# Mutating a nanobody against a STAS domain

Target, a STAS domain-containing protein from Actinocrinis sp.: MERFEVGVGPAEEGDRVVTVRGELDLAAADQLWETIEPLLLPGTLVVLDGMDMTFLDSSGLRVLLQAHKRAESEGAVFRIVAPQQAVQRVLDLAGAAGYLQMRDDVPSALAG

Starting nanobody (VHH): EVQLVESGGGLVQAGGSLRLSCVASGIINDDNIMAWYRQPPGNERDWVATIWRDWTFYADSVKGRFTVSRDNAKNTLYLQMNSLEPEDTATYYCWDLDRDIWGQGTLVTVSS

Co-folded model of the target and the binder:
């Protein structure tokens, strides 16, 4: 019974899927950043698969913002799938639809 | 208990400028995620800008015209609004994501 899990899927020509399950909060933030940071390389696409991400707070949001800015500076693309309502509420309050690359599902995030 | 108080609103002609302030009654620092929202008459609150550390994010409708900044020594968040248009008429609110608190708002009216 794990409150937070992160995994990295198989690579395909510079595409990487990072799967997040559970609560993205202060306790999980460093682990997620350490997983994402090395993947944000020039010409790559990193998709955060948060279909099973059930909670987001300001600590988690900071990781998403940092990944977005790092992707911009490195010439990578960072896209986020996070459909659960509790997570969407935090993202909406932060205005994330205006600057983060959100997608409805992983196939959409991979396609562009 | 922390409170946010916006000020600097008023009546201005199209093409003009205003600077809004949001003073916090408690300490704010670079790690706080803070934002400006606006509520046009008869409409929902719309996201305007977010600041975290040195990173700023803007709604497409205000990019290039508005600048968010903060002065941590004064516990104050600013919104510099240039090239104002009648569509910018709204009550402007500041928001502290970490504390989940809003100010009372300051009215900006842009006449043609």
């Amino acid at each position: 019974m794990e409150r937070f899990e992160v995994g990295v899927g198989p690579a395909e020509e510079g595409d990487r899927v990072v799967t997040v399950r559970g609560e993205l909060d202060l306790a999980a933030a460093d682990q997620l950043w350490e997983t994402i940071e090395p993947l944000l390389l020039p010409g790559t696409l990193v998709v955060l698969d948060g279909m099973d991400m059930t909670f987001l707070d300001s600590s988690g949001l900071r990781v998403l913002l940092q990944a977005h800015k790092r992707a911009e500076s490195e010439g990578a693309v960072f896209r986020i799938v996070a459909p659960q309502q509790a997570v969407q509420r935090v993202l909406d309050l932060a205005g994330a639809a205006g600057y983060l690359q959100m997608r409805d599902d992983v196939p959409s995030a991979l396609a562009g | 208990e922390v409170q946010l108080v916006e000020s600097g609103g008023g009546l201005v002609q199209a093409g003009g400028s205003l600077r809004l302030s949001c003073v916090a009654s408690g300490i704010i620092n670079d790690d706080n995620i803070m934002a400006w929202y606006r509520q046009p008459p008869g409409n929902e609150r719309d996201w305007v800008a977010t600041i975290w550390r040195d990173w700023t994010f803007y709604a497409d409708s205000v990019k290039g015209r508005f600048t968010v900044s903060r002065d941590n020594a004064k516990n104050t968040l600013y919104l510099q609004m240039n090239s104002l248009e009648p569509e910018d008429t709204a009550t402007y609110y500041c928001w502290d994501l970490d504390r989940d608190i809003w100010g009372q708002g300051t009215l900006v009216t842009v006449s043609s």

The site is mostly helical, spanning target residues Ser58 to Lys69 and Val90 to Tyr99, with Asp57 and Gly95 in loops. All structures and binding outcomes here are computational predictions, and none has been measured.

Each design mutates the parent sequence, meaning the best one so far. Residues are numbered sequentially along each chain, not by an antibody scheme.

## Y58L

The binder's Tyr58, in CDR2, only grazes target Gly98. Is binding predicted to improve with Y58L?

No, it is about the same, and the parent sequence stays. Leu58 makes a backbone hydrogen bond to target Tyr99, while binder Asp31 loses its packing and salt bridge with target Arg62. These changes may cancel.

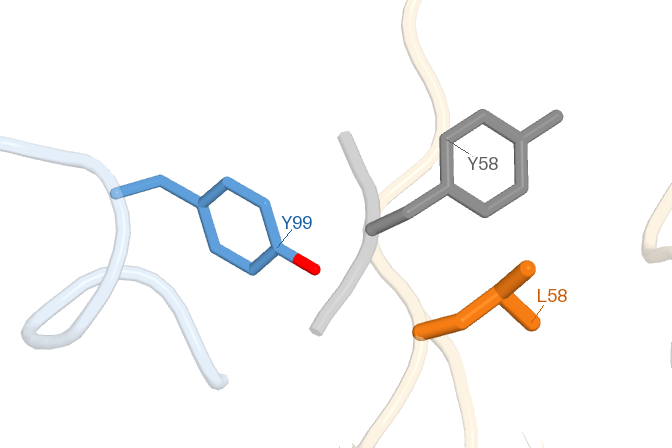
Y58L near target Tyr99, with the old side chain gray, the new one orange and target residues blue. These views use one predicted model apiece and draw its polar contacts as dashes; the text goes by what most predictions agree on, which may be fewer bonds.

## W55Y

Binder Trp55, in CDR2, packs against target Gln66 and Lys69. Does W55Y damage predicted binding?

It doesn't; binding improves in the model, and W55Y is carried forward. Tyr55 keeps only Lys69. Binder Asp31 loses its packing and salt bridge with target Arg62, and binder Tyr37 stops packing on target Leu93. These losses leave the gain unexplained, though a smaller side chain may fit more easily.

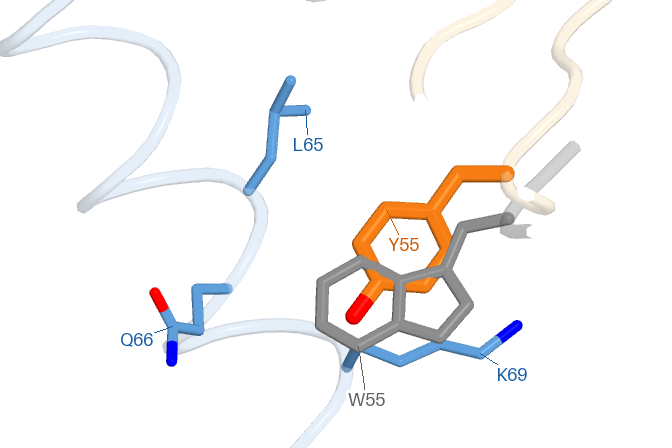
W55Y with target Leu65, Gln66 and Lys69.

## D98T

In CDR3, binder Asp98 hydrogen-bonds to target Ser58 and forms a salt bridge with target Arg62. Is D98T expected to be beneficial, detrimental or neutral?

Detrimental, by the prediction. Thr98 hardly reaches either partner. Being uncharged, threonine cannot replace a carboxylate paired with arginine, which probably accounts for the decline.

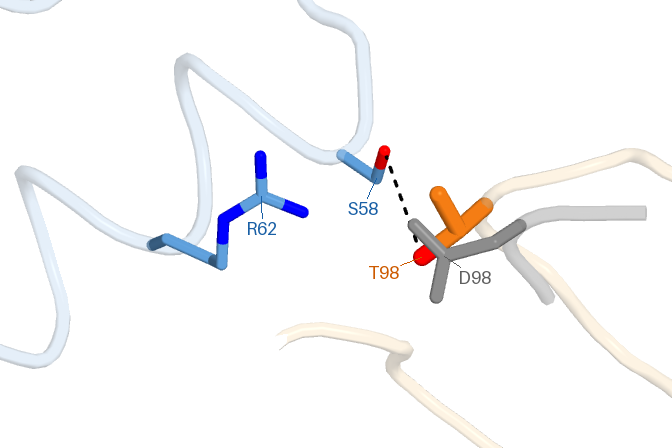
D98T with target Ser58 and Arg62.

## T50P

Binder Thr50, in CDR2, hydrogen-bonds to the backbone of target Ala94. Relative to the parent sequence, is T50P a tighter or looser binder in the model?

Much looser, with no reliable bound arrangement predicted. Proline has no hydroxyl for that bond, and its ring may also distort the binder's strand.

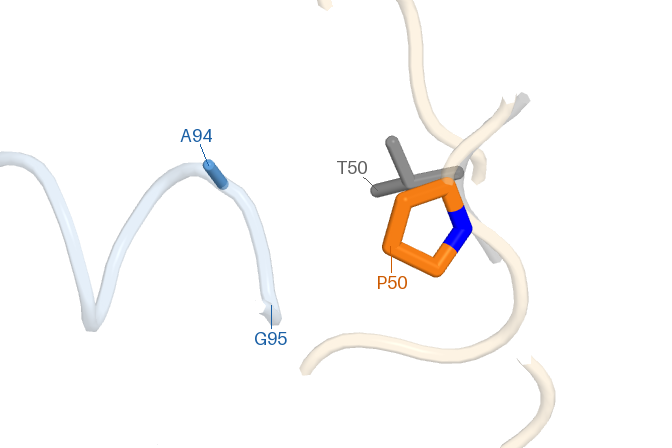
T50P with target Ala94 and Gly95.

## T50S

Does T50S, at the same threonine bonded to target Ala94, enhance predicted affinity, reduce it or leave it alone?

It reduces predicted affinity. Ser50 keeps the hydrogen bond and binder Tyr37 regains packing on target Leu93, but binder Leu97 loses contact with Ala94. A hydroxyl alone seems insufficient; threonine's methyl may help hold the local shape.

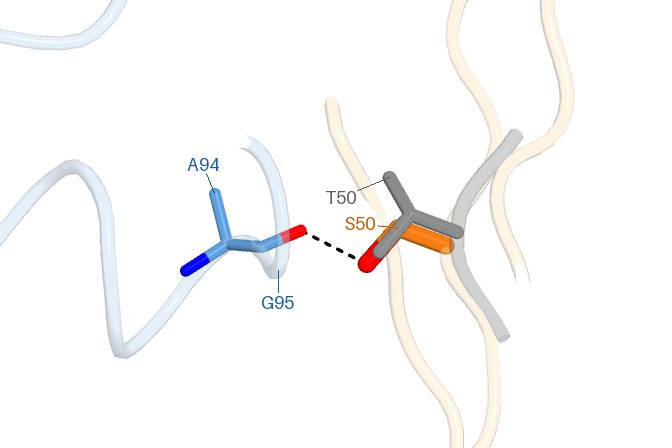
T50S with target Ala94 and Gly95.

## F57R

The binder's Phe57, in CDR2, rests against target Leu65 and Tyr99. Would F57R rate as positive, negative or null for computed affinity?

Strongly negative, most likely. The model cannot place this binder with confidence. A flexible, charged side chain is probably a poor substitute for a ring on this hydrophobic patch.

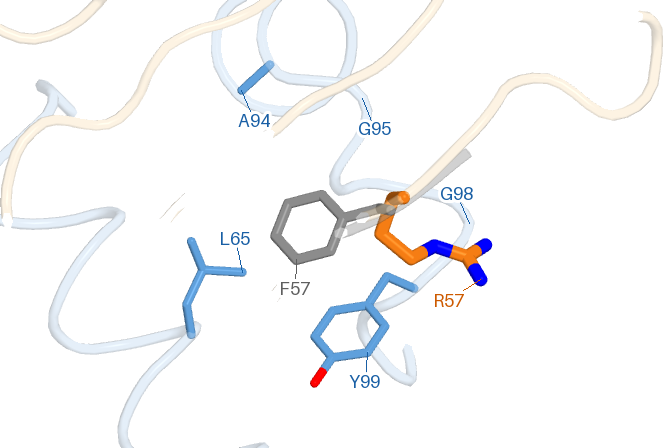
F57R with target Leu65, Ala94, Gly95 and Tyr99.

## F57Y

F57Y adds a hydroxyl to the ring lying against target Leu65 and Tyr99. Is the binder predicted to bind better?

No, worse. Tyr57 retains Tyr99 but loses Leu65, and new packing of binder Trp47 on Tyr99 does not compensate. The hydroxyl finds no hydrogen-bond partner and may push the ring out of position.

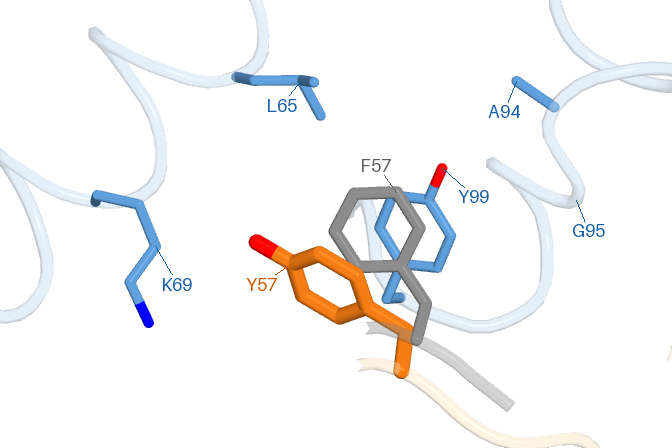
F57Y with target Leu65, Lys69, Ala94, Gly95 and Tyr99.

## F57W

F57W enlarges that same ring beside target Leu65 and Tyr99. Does modelled binding suffer?

It doesn't; predicted binding improves greatly, and F57W joins the parent sequence. Trp57 keeps both contacts, packs on target Gly95 and hydrogen-bonds to the backbone of target Ala94 and Gly95. Binder Asp31 also packs on target Arg62 again. The indole likely suits this spot because it combines a broad nonpolar face with an NH that can reach backbone carbonyls.

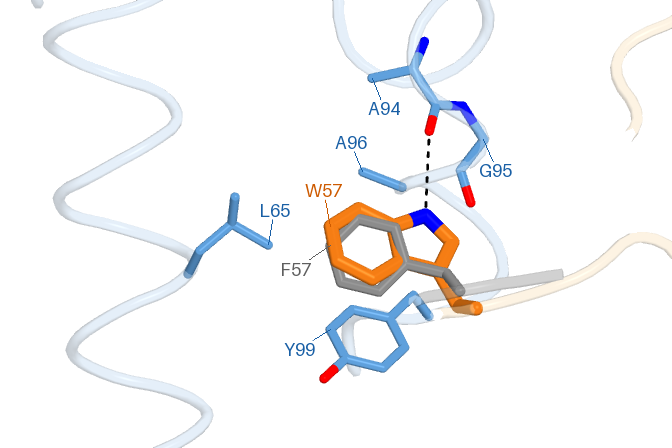
F57W with target Leu65, Ala94, Gly95, Ala96 and Tyr99.

## Y55W

Binder Tyr55 packs on target Lys69. With Trp57 now nearby, is the reversion Y55W predicted to be beneficial, detrimental or neutral?

Detrimental, in the model. Trp55 touches target Gln66 as well as Lys69, and the interface shifts. Binder Tyr37, Trp47 and Thr50 gain contacts with target Ala94, while binder Leu97 loses it. Binder Ile33 leaves target Arg62, and Tyr37 loses its bond to target Leu93. The bulkier ring may nudge the binder into a poorer fit.

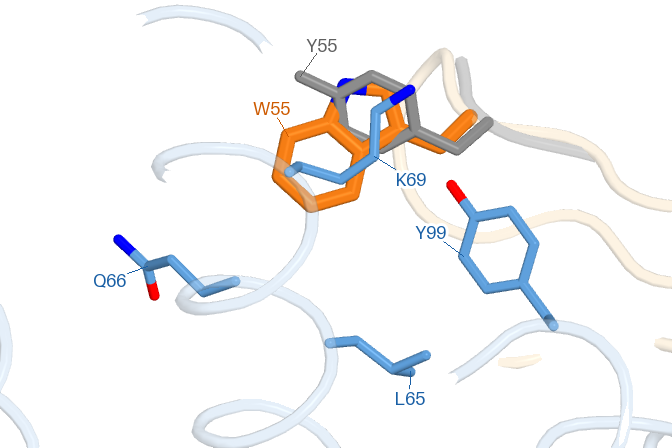
Y55W with target Leu65, Gln66, Lys69 and Tyr99.

## W57D

Binder Trp57 packs on target Leu65, Gly95 and Tyr99 and bonds to the Ala94 and Gly95 backbone. Is W57D expected to bind more tightly or more loosely?

Far more loosely, by the prediction, which yields no trustworthy complex. Aspartate is too short to cover the patch, and its negative charge probably sits badly among nonpolar groups and backbone carbonyls.

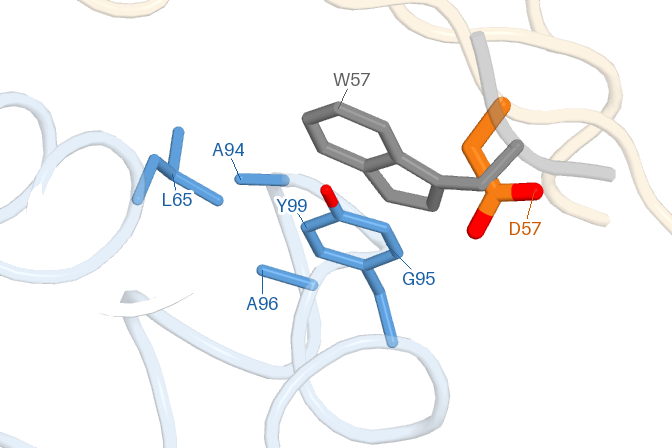
W57D with target Leu65, Ala94, Gly95, Ala96 and Tyr99.

## T50V

T50V puts a methyl in place of the binder hydroxyl bonded to target Ala94. Is it affinity-enhancing, affinity-reducing or neutral in the model?

Predicted affinity falls sharply. Val50 only brushes Ala94. Binder Trp95 gains packing on Ala94, but binder Trp47 loses it, and Trp57 loses its Ala94 bond and its packing on target Gly95. Since valine is shaped like threonine, the hydroxyl seems to anchor this whole cluster.

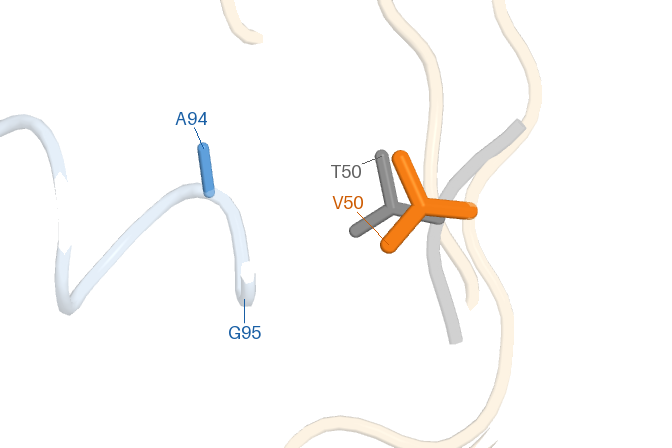
T50V with target Ala94 and Gly95.

## L97M

Binder Leu97, in CDR3, packs against target Ser58 and Ala94. Is the predicted effect of L97M on affinity positive, negative or null?

Positive, most likely, and L97M is carried forward. Met97 keeps Ser58 and trades Ala94 for target Leu61. Its longer, unbranched chain may reach that hydrophobic helix residue more easily than leucine can.

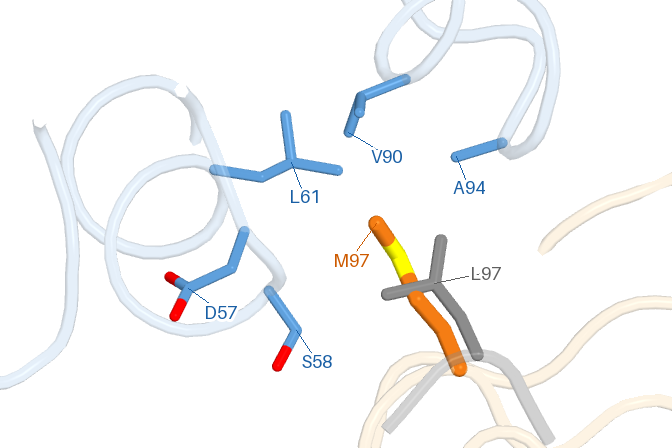
L97M with target Asp57, Ser58, Leu61, Val90 and Ala94.

## Y55L

Binder Tyr55 lies against target Lys69. Does the model have the nanobody binding better with Y55L?

No, about the same, so tyrosine stays. Leu55 also packs on Lys69. A medium-sized side chain against lysine's hydrocarbon stem appears sufficient, whether aromatic or not.

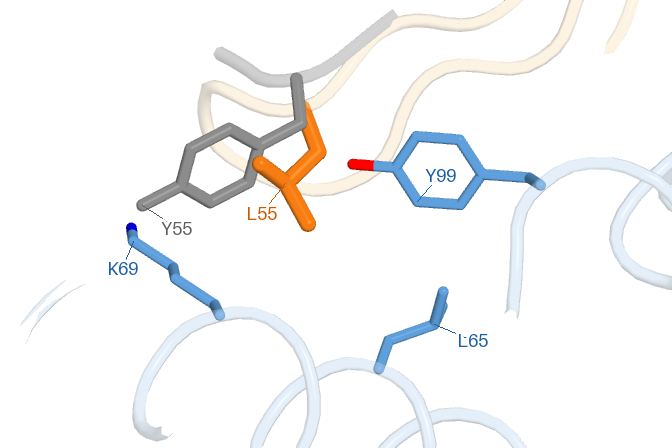
Y55L with target Leu65, Lys69 and Tyr99.

## W57I

Binder Trp57 spans target Leu65, Gly95 and Tyr99, with backbone bonds to Ala94 and Gly95. Does W57I harm predicted binding?

It does; binding suffers badly in the model. Ile57 retains only Tyr99. Binder Ile33 gains target Ser58, while binder Asp31 stops packing on target Arg62. Hydrophobicity alone seems inadequate without the indole's breadth and hydrogen-bond donor.

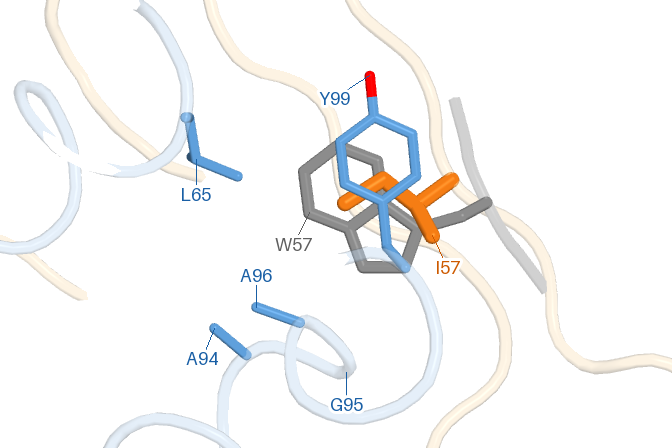
W57I with target Leu65, Ala94, Gly95, Ala96 and Tyr99.

## N32S

In CDR1, binder Asn32 has only glancing contact with target Arg62. Which describes N32S in the prediction: beneficial, detrimental or neutral?

Neutral, and the parent sequence is unchanged. Ser32 makes no consistent contact with the target, but asparagine probably contributed little to begin with.

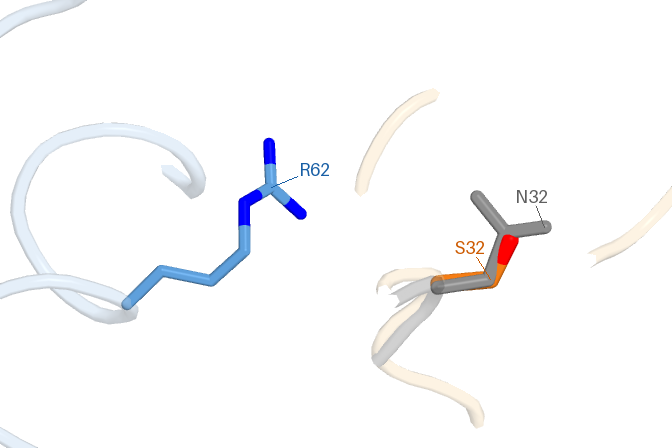
N32S with target Arg62.

## I33E

Binder Ile33, in CDR1, packs on target Leu61. Compared with the parent sequence, is I33E modelled as tighter or looser?

Much looser, and no dependable docking emerges. Although target Arg62 is nearby, this position faces a leucine, where burying a carboxylate is likely to be costly.

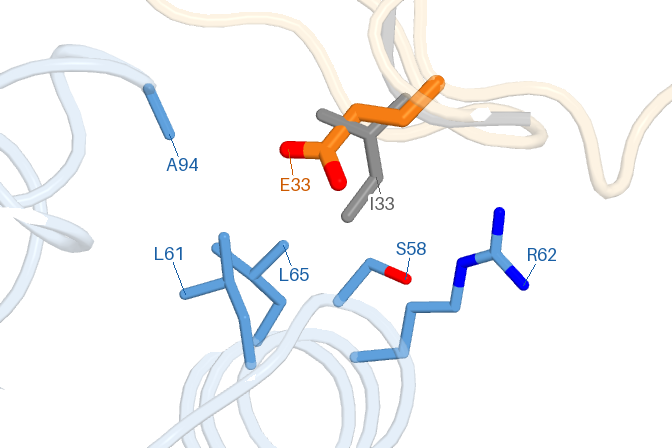
I33E with target Ser58, Leu61, Arg62, Leu65 and Ala94.

## W57R

W57R replaces the binder indole that covers target Leu65, Gly95 and Tyr99 and bonds to the adjacent backbone. Should it raise, lower or preserve computed affinity?

It lowers computed affinity steeply, leaving the binder's placement uncertain. Arginine can donate hydrogen bonds, but as with F57R, its charge probably clashes with the nonpolar patch.

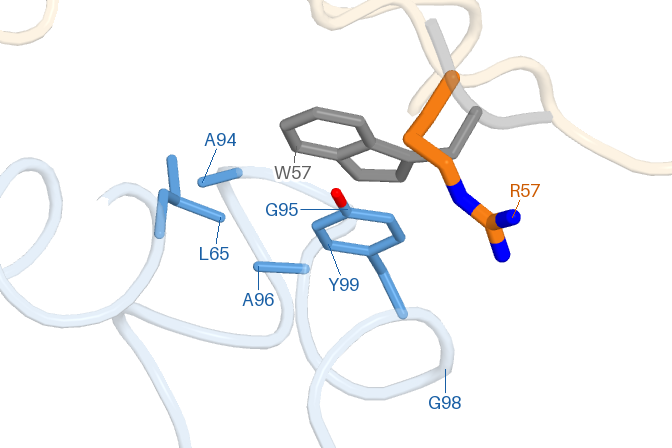
W57R with target Leu65, Ala94, Gly95, Ala96 and Tyr99.

## I33M

I33M gives the binder a longer nonpolar side chain where Ile33 meets target Leu61. Is that positive, negative or null for predicted affinity?

Strongly negative, most likely. Met33 packs on target Leu61 and Leu65, and binder Trp47 gains a bond to the target Ala94 backbone, while binder Asp31 loses packing on target Arg62. The contacts do not explain so large a drop; isoleucine's compact, branched shape may matter.

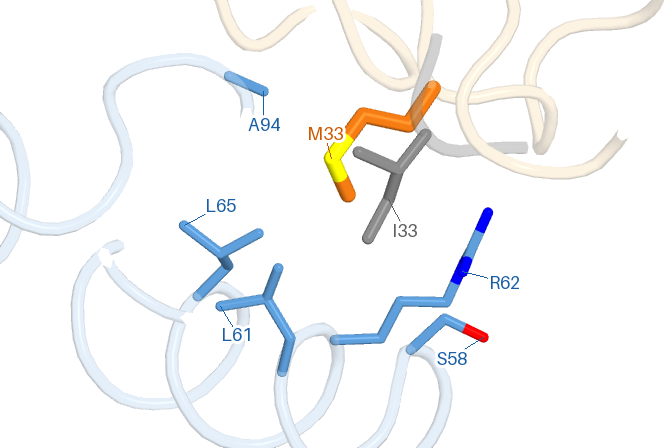
I33M with target Ser58, Leu61, Arg62, Leu65 and Ala94.

## What this target wants from a binder

The best design is W55Y/F57W/L97M, predicted to bind far better than the starting nanobody, with a confidently modelled interface.

Final sequence: EVQLVESGGGLVQAGGSLRLSCVASGIINDDNIMAWYRQPPGNERDWVATIWRDYTWYADSVKGRFTVSRDNAKNTLYLQMNSLEPEDTATYYCWDMDRDIWGQGTLVTVSS

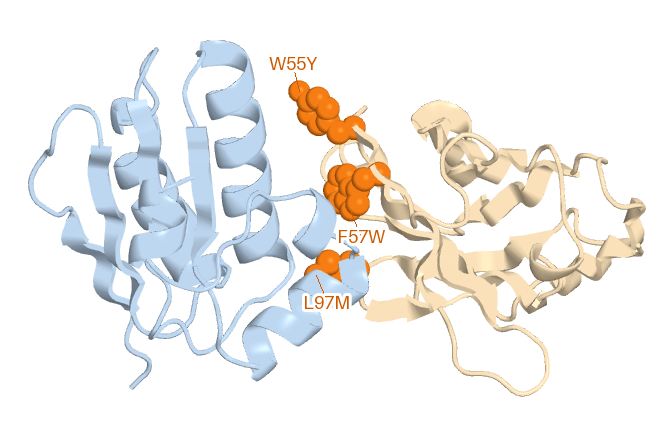
The final complex, with the target pale blue, the binder pale orange and the side chains that differ from the start as orange spheres.

The predictions favor a binder that covers the target's hydrophobic helix surface while hydrogen-bonding to the backbone from Leu93 to Gly95. Binder position 57 does best with tryptophan, which does both. Position 50 prefers threonine, apparently for its hydroxyl and its branching together.

Around target Leu61, the models favor isoleucine at binder position 33 and methionine at 97. Binder Asp98 supplies the negative charge for target Arg62 and a hydrogen bond to target Ser58. Beside target Lys69, binder position 55 takes tyrosine or leucine, while binder positions 32 and 58 tolerate the substitutions tried.

Other contacts come from binder residues that were never mutated, so their preferences are untested. Asp31 meets target Arg62, Tyr37 and Trp95 meet target Leu93, Trp47 covers target Ala94 and Gly95, and Trp52 lies across target Arg62, Leu65 and Gln66.

On the binder, the predictions argue against glutamate or methionine at 33, proline, valine or serine at 50, tryptophan at 55, and threonine in place of Asp98. At 57, they disfavor charged residues, isoleucine and tyrosine. Extra contacts alone are an unreliable guide, as Y55W and I33M show.